# Reading a nanobody interface on a head-tail adaptor protein

The surface at issue is mostly a run of strands edged by loops. It offers a few nonpolar side chains, many polar ones, acidic and basic groups, and a flexible stretch rich in glycine. It belongs to the head-tail adaptor protein from Kiloniella, and the binder covering it is a nanobody.

Target sequence: MNKGRLRERISLQELSLVSDGGGGQTETWGEVAKVWANVKPLSGREQITADKEASTTLYRIKIRSRGISSSWRVVWGSKILNIREILEGDSSERYLFFNAELGAAT

Starting binder sequence: QVQLQESGGGLVQAGGSLRLSCTASGRLFSNNIVGWFRQAPGKEREFVATVIWGSDKTDYADSVKGRFTISRDNAKNTVYLQMNSLKPEDTAVYYCAAREPLRIPRPVYYDYWGQGTQVTVSS

Residues are numbered sequentially along each chain, not by an antibody scheme. The structures here are computed models, and every effect on binding is a prediction drawn from them, not a measurement.

In the starting model, the binder's CDR1 places Phe29 on target Arg84, Ser30 and Asn31 near target Ser70 and Ser71, and Ile33 on target Leu15 and Leu17. In CDR2, Ile52 shares those leucines, while Lys57 forms a salt bridge with target Glu14. CDR3 adds two more salt bridges, binder Arg99 to target Glu27 and binder Glu100 to target Arg84, and sets Pro101 against target Leu15 and Trp29. Each round below edits the parent sequence, meaning the best design so far.

## 1. N31G with I33L

Is the target predicted to be bound less tightly after N31G and I33L, both in CDR1? Asn31 hydrogen-bonds to target Asn82 and packs on Ser71; Ile33 packs on target Leu15 and Leu17.

Yes, less tightly, by prediction, so the parent sequence stays. The model gives no reliable placement for either new residue. Glycine has no side chain to replace asparagine's, which may be part of the loss, but the two edits are not separated.

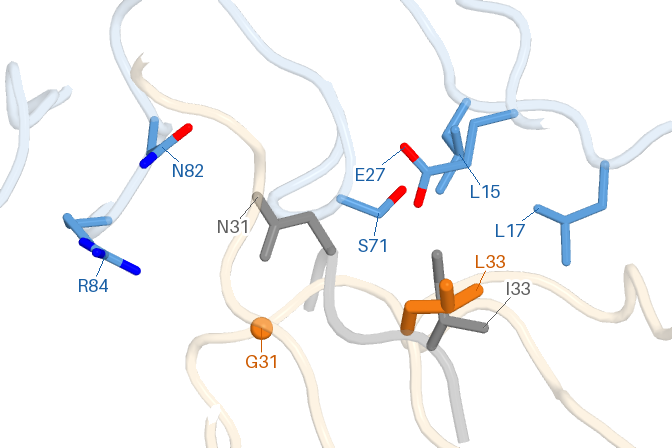
Close-up of N31G and I33L with the old side chains in gray, the new ones in orange and target residues, including Leu15, Leu17, Ser71 and Asn82, in blue. Dashes in these pictures mark polar contacts in a single prediction; only those that persist from model to model count as bonds in the text.

## 2. R103N

What would you expect if R103N were applied in CDR3 and then tested against the target? Arg103 packs on target Gly103, Ala104 and Ala105, and its side chain hydrogen-bonds to the backbone of Ala104.

Expect stronger binding, according to the prediction; R103N joins the parent sequence. Asn103 now packs on target Ile80. Arginine's charge has no acidic partner among its modelled contacts, so a shorter, uncharged polar side chain probably fits better.

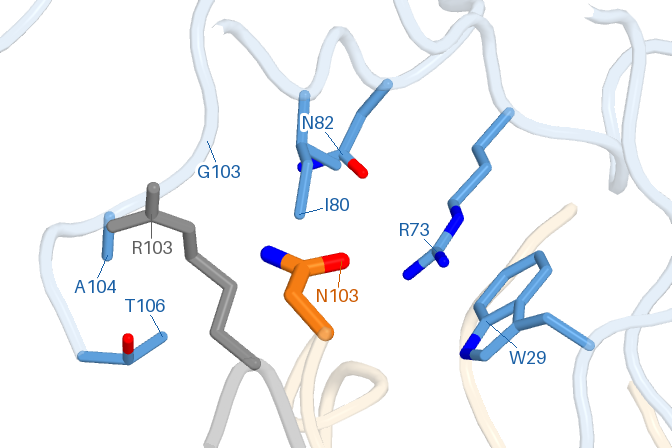
Close-up of R103N beside target residues including Ile80, Asn82, Gly103 and Ala104.

## 3. L102F

Assume L102F is introduced in CDR3. Is binding to the target predicted to drop? Leu102 packs on target Glu27 and hydrogen-bonds to it through its own backbone.

No, it's predicted to stay about level, and the parent sequence is kept. Phe102 retains the backbone hydrogen bond but not the packing. That bond doesn't depend directly on the side chain, which may be why the swap costs little.

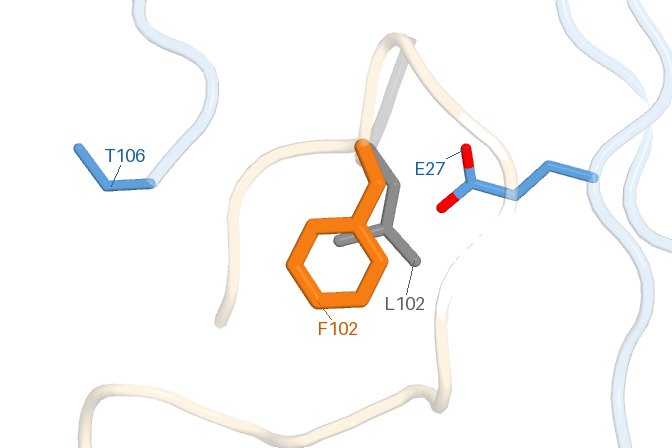
Close-up of L102F with target residues Glu27 and Thr106.

## 4. I52K with Y110F

Which direction does the predicted affinity for the target move with I52K in CDR2 and Y110F in CDR3? Ile52 packs on target Leu15, and Tyr110 hydrogen-bonds to target Gln25.

Downward, and by a large margin; neither edit is carried forward. Neither new residue is placed with confidence. Lysine brings charge to a nonpolar contact and phenylalanine lacks tyrosine's hydroxyl, so either could plausibly hurt, and the pair can't say which does.

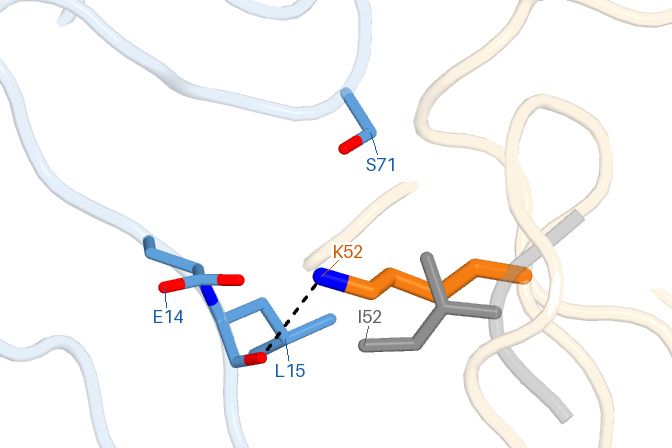
Close-up of I52K with target residues Glu14, Leu15 and Ser71.

## 5. F29Y with E100Q

Does the pair F29Y, in CDR1, and E100Q, in CDR3, weaken predicted binding? Phe29 packs on target Arg84, the same residue that Glu100 holds in a salt bridge.

No, binding looks about unaffected in the prediction, and the parent sequence stands. Tyr29 still packs on Arg84 and gains a hydrogen bond to target Asp51. Gln100, having lost its charge, only grazes Glu27 and Arg84. The new bond may offset the lost salt bridge, though the edits come together.

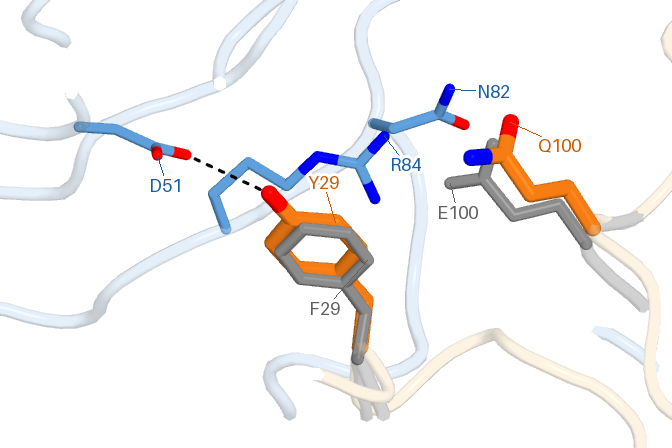
Close-up of F29Y and E100Q with target residues Asp51, Asn82 and Arg84.

## 6. N31Y with L102M

Predict the direction in which N31Y, in CDR1, and L102M, in CDR3, shift affinity for the target. Asn31 touches target Ser71 and hydrogen-bonds to Asn82; Leu102 packs on Glu27 and holds it through a backbone hydrogen bond.

Downward; affinity likely drops, and the parent sequence is unchanged. The model can't settle either new side chain. Tyrosine is much larger than asparagine and may crowd this spot, but methionine's share remains unknown.

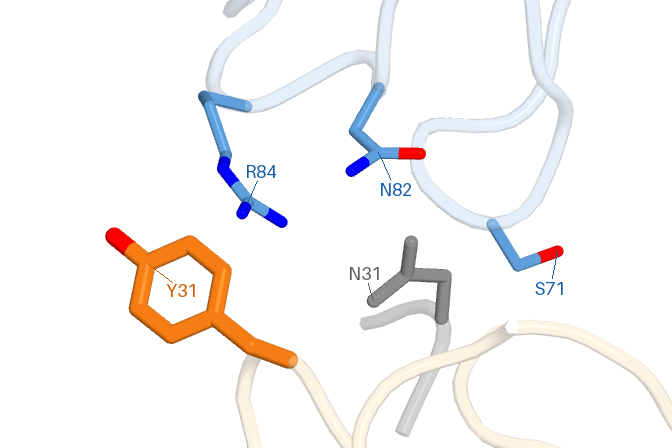
Close-up of N31Y, the variant laid onto the earlier design's pose, with target residues Ser71, Asn82 and Arg84.

## 7. S30Q with R99Y

Will the target, by prediction, be bound less tightly after S30Q in CDR1 and R99Y in CDR3? Ser30 hydrogen-bonds to target Ser70 and packs on Ser70 and Ser71; Arg99 forms a salt bridge with target Glu27.

Yes, less tightly, the models suggest, so both edits are dropped. Neither replacement has a trustworthy position. Tyrosine can't supply the positive charge that faces Glu27, a likely cost, although glutamine may contribute too.

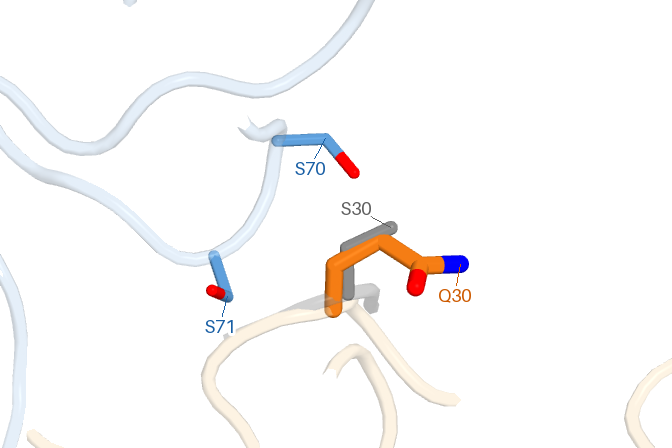
Close-up of S30Q with target residues Ser70 and Ser71.

## 8. P101K

What would you expect if P101K were applied in CDR3 and then tested against the target? Pro101 packs on target Leu15 and Trp29.

Expect much weaker binding, as predicted; the parent sequence keeps its proline. No dependable contacts can be read for Lys101. A long, charged side chain is probably a poor substitute for a compact nonpolar one beside leucine and tryptophan.

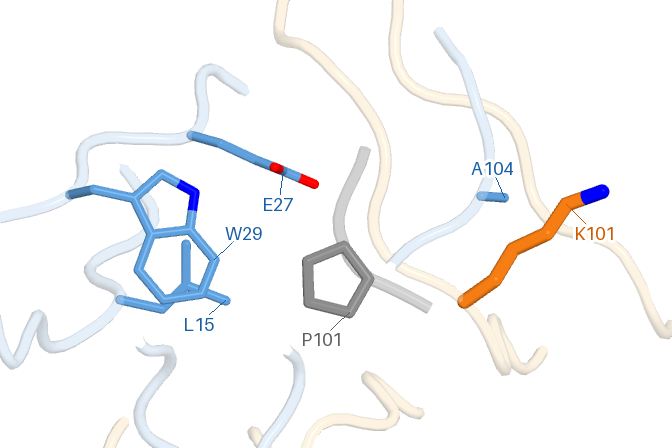
Close-up of P101K, the variant laid onto the earlier design's pose, with target residues Leu15, Glu27, Trp29 and Ala104.

## 9. P101F

Assume P101F is introduced at the same CDR3 position, where proline meets target Leu15 and Trp29. Is binding predicted to drop?

Yes, it's predicted to drop sharply, and proline stays in the parent sequence. Phe101 is also left without a confident placement. Since phenylalanine is nonpolar, charge can't be the whole story here; its greater bulk, or the loss of proline's rigidity, is a likely reason.

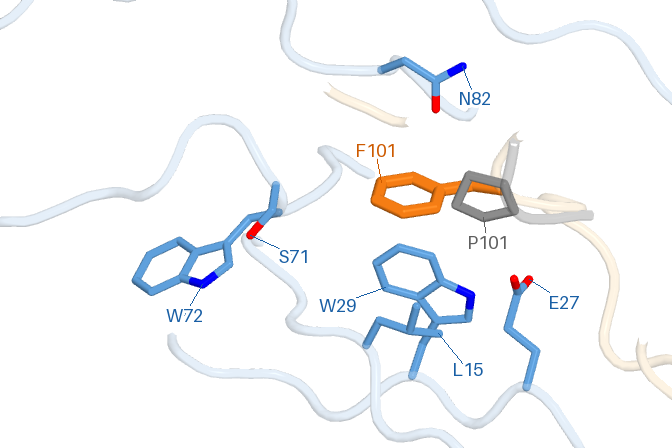
Close-up of P101F with target residues including Leu15, Trp29 and Asn82.

## 10. N103M with I104L

Which direction does the predicted affinity for the target move with N103M and I104L, neighbors in CDR3? Asn103 packs on target Ile80, and Ile104 packs on target Thr106.

Downward, so neither edit enters the parent sequence. Met103 keeps Ile80 and adds Gly103, while Leu104 holds no lasting contact. Methionine gives up asparagine's polar group, which may matter, but the joint test doesn't isolate it.

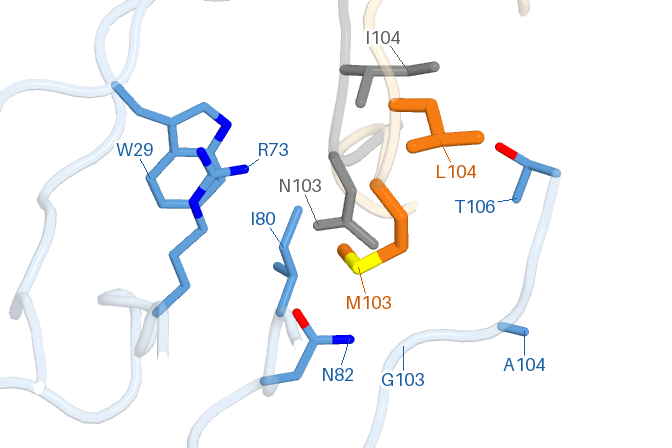
Close-up of N103M and I104L with target residues including Ile80, Gly103 and Thr106.

## 11. Y110K

Does Y110K, in CDR3, weaken predicted binding? Tyr110 hydrogen-bonds to target Gln25.

Yes, it does in the prediction, and tyrosine remains in the parent sequence. Lys110 keeps no steady hold on the target. Elsewhere in the binder, Ile33 gains packing on Glu27, Ile52 gains Leu17, and the Phe47 backbone pairs with that of Gly23, yet these don't compensate. Lysine lacks tyrosine's aromatic ring, a probable part of the loss.

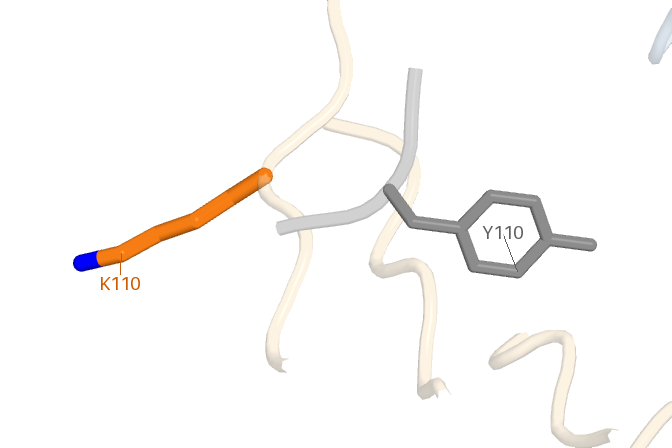
Close-up of Y110K, the old binder laid onto the new pose, with no target residue close enough to be drawn.

## 12. R99W with P101L

Predict the direction in which R99W and P101L, both in CDR3, shift affinity for the target. Arg99 forms the salt bridge with target Glu27, and Pro101 packs on Leu15 and Trp29.

Downward; affinity likely falls a long way, and the parent sequence holds. Neither new residue can be positioned reliably. Tryptophan removes the positive charge facing Glu27, and leucine removes proline's rigidity; both may contribute.

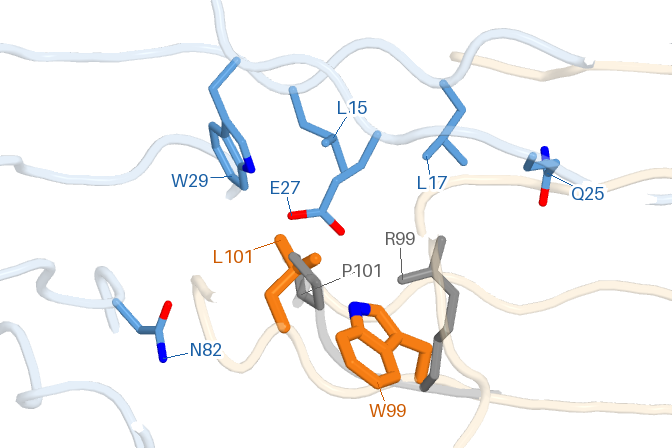
Close-up of R99W and P101L with target residues including Leu15, Glu27 and Trp29.

## 13. I104G

Will the target, by prediction, be bound less tightly after I104G in CDR3? Ile104 packs on target Thr106.

No, about equally tightly, the models say, and the parent sequence retains isoleucine. Gly104 makes no lasting contact. Removing the whole side chain changes little, so its packing on Thr106 probably contributes little.

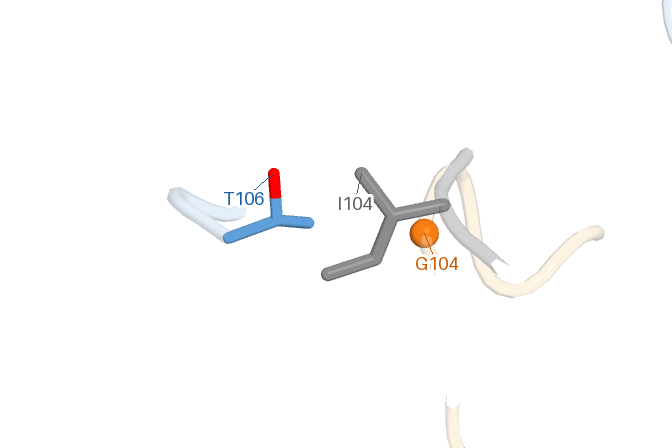
Close-up of I104G with target residue Thr106.

## 14. T50Y with P101H

What would you expect if T50Y, in CDR2, and P101H, in CDR3, were applied and then tested against the target? Thr50 packs on and hydrogen-bonds to target Gln25; Pro101 packs on Leu15 and Trp29.

Expect far weaker binding, by prediction; both edits are set aside. Neither new side chain has a clear place in the model. Histidine, like the earlier replacements at 101, lacks proline's rigidity, a likely factor, while the effect of Tyr50 stays hidden.

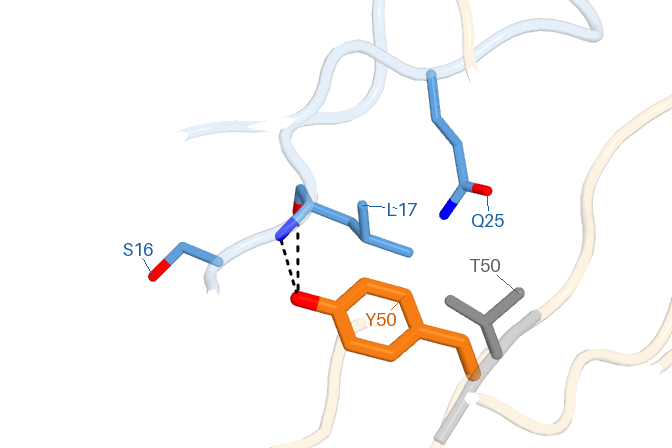
Close-up of T50Y with target residues Ser16, Leu17 and Gln25.

## 15. I33V with D59T

Assume I33V, in CDR1, and D59T, in CDR2, are introduced. Is binding to the target predicted to drop? Ile33 packs on target Leu15 and Leu17. Asp59 packs on Leu17 and Ser19, and its side chain hydrogen-bonds to Gln25 and to the backbone of Ser19.

No, it's predicted to stay roughly level, and the parent sequence is kept. Val33 retains only Leu17. Thr59 packs on Ser19 and hydrogen-bonds to the backbone of Leu17. Valine is still nonpolar and threonine still polar, which may explain the small net change.

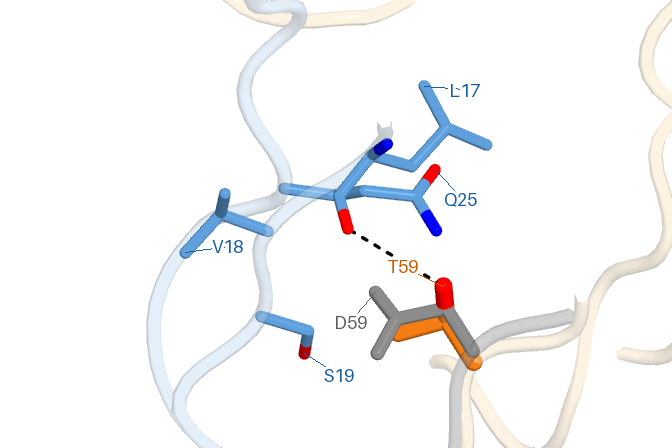
Close-up of D59T with target residues Leu17, Val18, Ser19 and Gln25.

## 16. T50V with D59Y

Which direction does the predicted affinity for the target move with T50V and D59Y, both in CDR2? Thr50 packs on and hydrogen-bonds to target Gln25, which Asp59 also bonds, along with the backbone of Ser19; Asp59 packs on Leu17 and Ser19 as well.

Upward, and strongly; both edits enter the parent sequence. Val50 just brushes Leu17 and Gln25, while Tyr59 packs on Leu17 and its side chain hydrogen-bonds to that residue's backbone. Tyrosine's larger aromatic surface probably suits Leu17, but valine's share is not isolated.

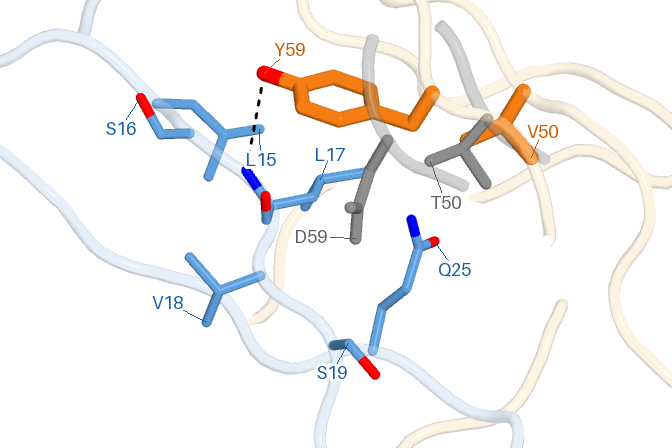
Close-up of T50V and D59Y with target residues including Leu17, Ser19 and Gln25.

## 17. S30G with L102R

Does the pair S30G, in CDR1, and L102R, in CDR3, weaken predicted binding? Ser30 packs on target Ser70 and Ser71 and hydrogen-bonds to Ser70; Leu102 packs on Glu27 and bonds it through its backbone.

No, it strengthens it, by prediction, and both edits are carried forward. Gly30 has only slight contact with the serines, and Arg102 keeps the backbone bond. Binder Phe37 gains packing on Gly23, while Phe47 trades Gln25 for Ser19 and a backbone pairing with Gly21. Arginine's positive charge near Glu27 may help, though no salt bridge between them is modelled.

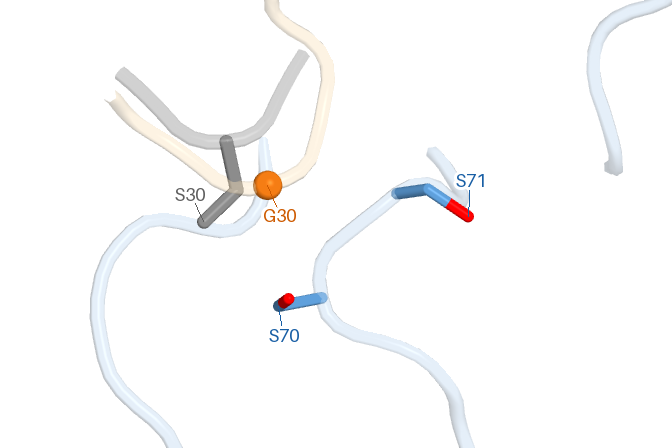
Close-up of S30G with target residues Ser70 and Ser71.

## 18. N31Y with Y110W

Predict the direction in which N31Y, in CDR1, and Y110W, in CDR3, shift affinity for the target. Asn31 now packs on target Ser71 and pairs backbone to backbone with Ser70; Tyr110 packs on and hydrogen-bonds to Gln25.

Downward; affinity likely drops steeply, and the parent sequence is unchanged. The binder's pose shifts, leaving Tyr31 with a faint touch on Arg84 and Trp110 with nothing lasting. Both replacements are bulkier, so crowding is a plausible cause, with the blame unassigned.

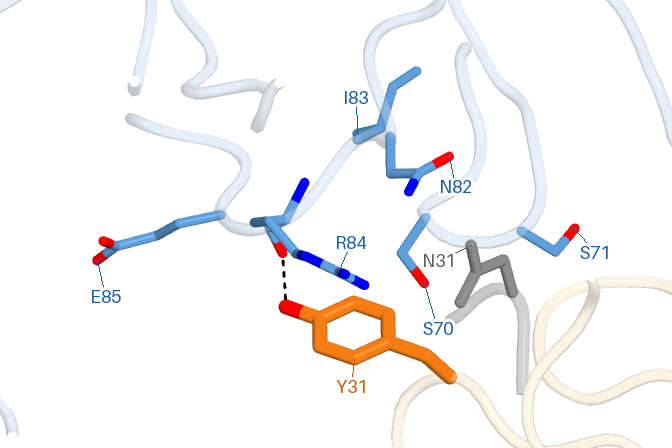
Close-up of N31Y with target residues including Ser70, Ser71 and Arg84.

## 19. N31V

Will the target, by prediction, be bound less tightly after N31V alone? Asn31, in CDR1, still packs on target Ser71 and pairs with the Ser70 backbone.

Yes, far less tightly, the models suggest, so asparagine stays. Val31 keeps no steady contact, even as binder Val50 and Ile52 gain packing on Leu17. Valine lacks asparagine's polar side chain, which probably matters beside these serines.

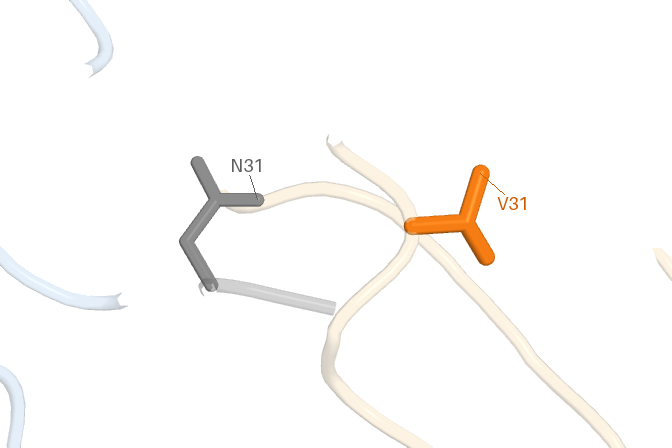
Close-up of N31V, the old binder laid onto the new pose, with no target residue close enough to be drawn.

## What this target wants from a binder

The best design overall is the parent sequence left standing after these rounds. It differs from the start by S30G, T50V, D59Y, L102R and R103N, and is predicted to bind far better.

Final binder sequence: QVQLQESGGGLVQAGGSLRLSCTASGRLFGNNIVGWFRQAPGKEREFVAVVIWGSDKTYYADSVKGRFTISRDNAKNTVYLQMNSLKPEDTAVYYCAAREPRNIPRPVYYDYWGQGTQVTVSS

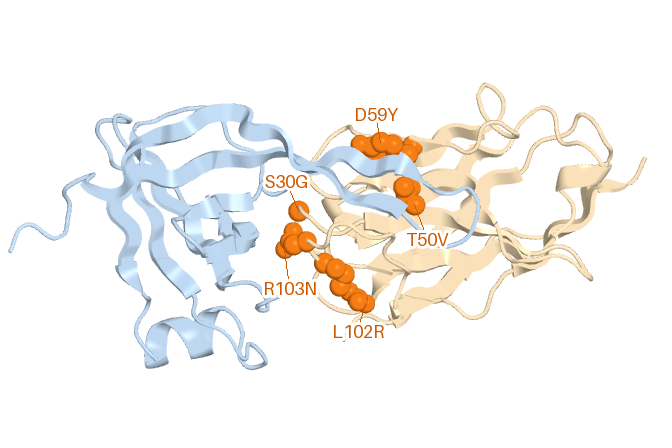
The whole final complex, with the target in pale blue, the binder in pale orange and the side chains that differ from the start as orange spheres.

The predictions favor proline at binder position 101, against target Trp29: lysine and phenylalanine each fail there alone, and leucine and histidine fail in company. They favor asparagine at 31, near Ser70 and Ser71, where valine alone is costly. Tyrosine at 110 suits Gln25; lysine alone is worse, and the paired phenylalanine and tryptophan edits fare badly too.

At 103, a short polar asparagine is preferred to arginine, and in the final model it reaches Trp29, Arg73 and Ile80. At 59, an aromatic tyrosine on Leu17 looks favorable, though it arrived with Val50. Arg99 is best kept opposite Glu27, since both edits that removed its charge did worse, each with a partner.

Other positions look more forgiving. Ile104 can shrink to glycine at little predicted cost, and 102 accepts phenylalanine or, alongside Gly30, arginine. What the predictions advise against is replacing Pro101, putting a nonpolar side chain at 31, or giving up the tyrosine at 110.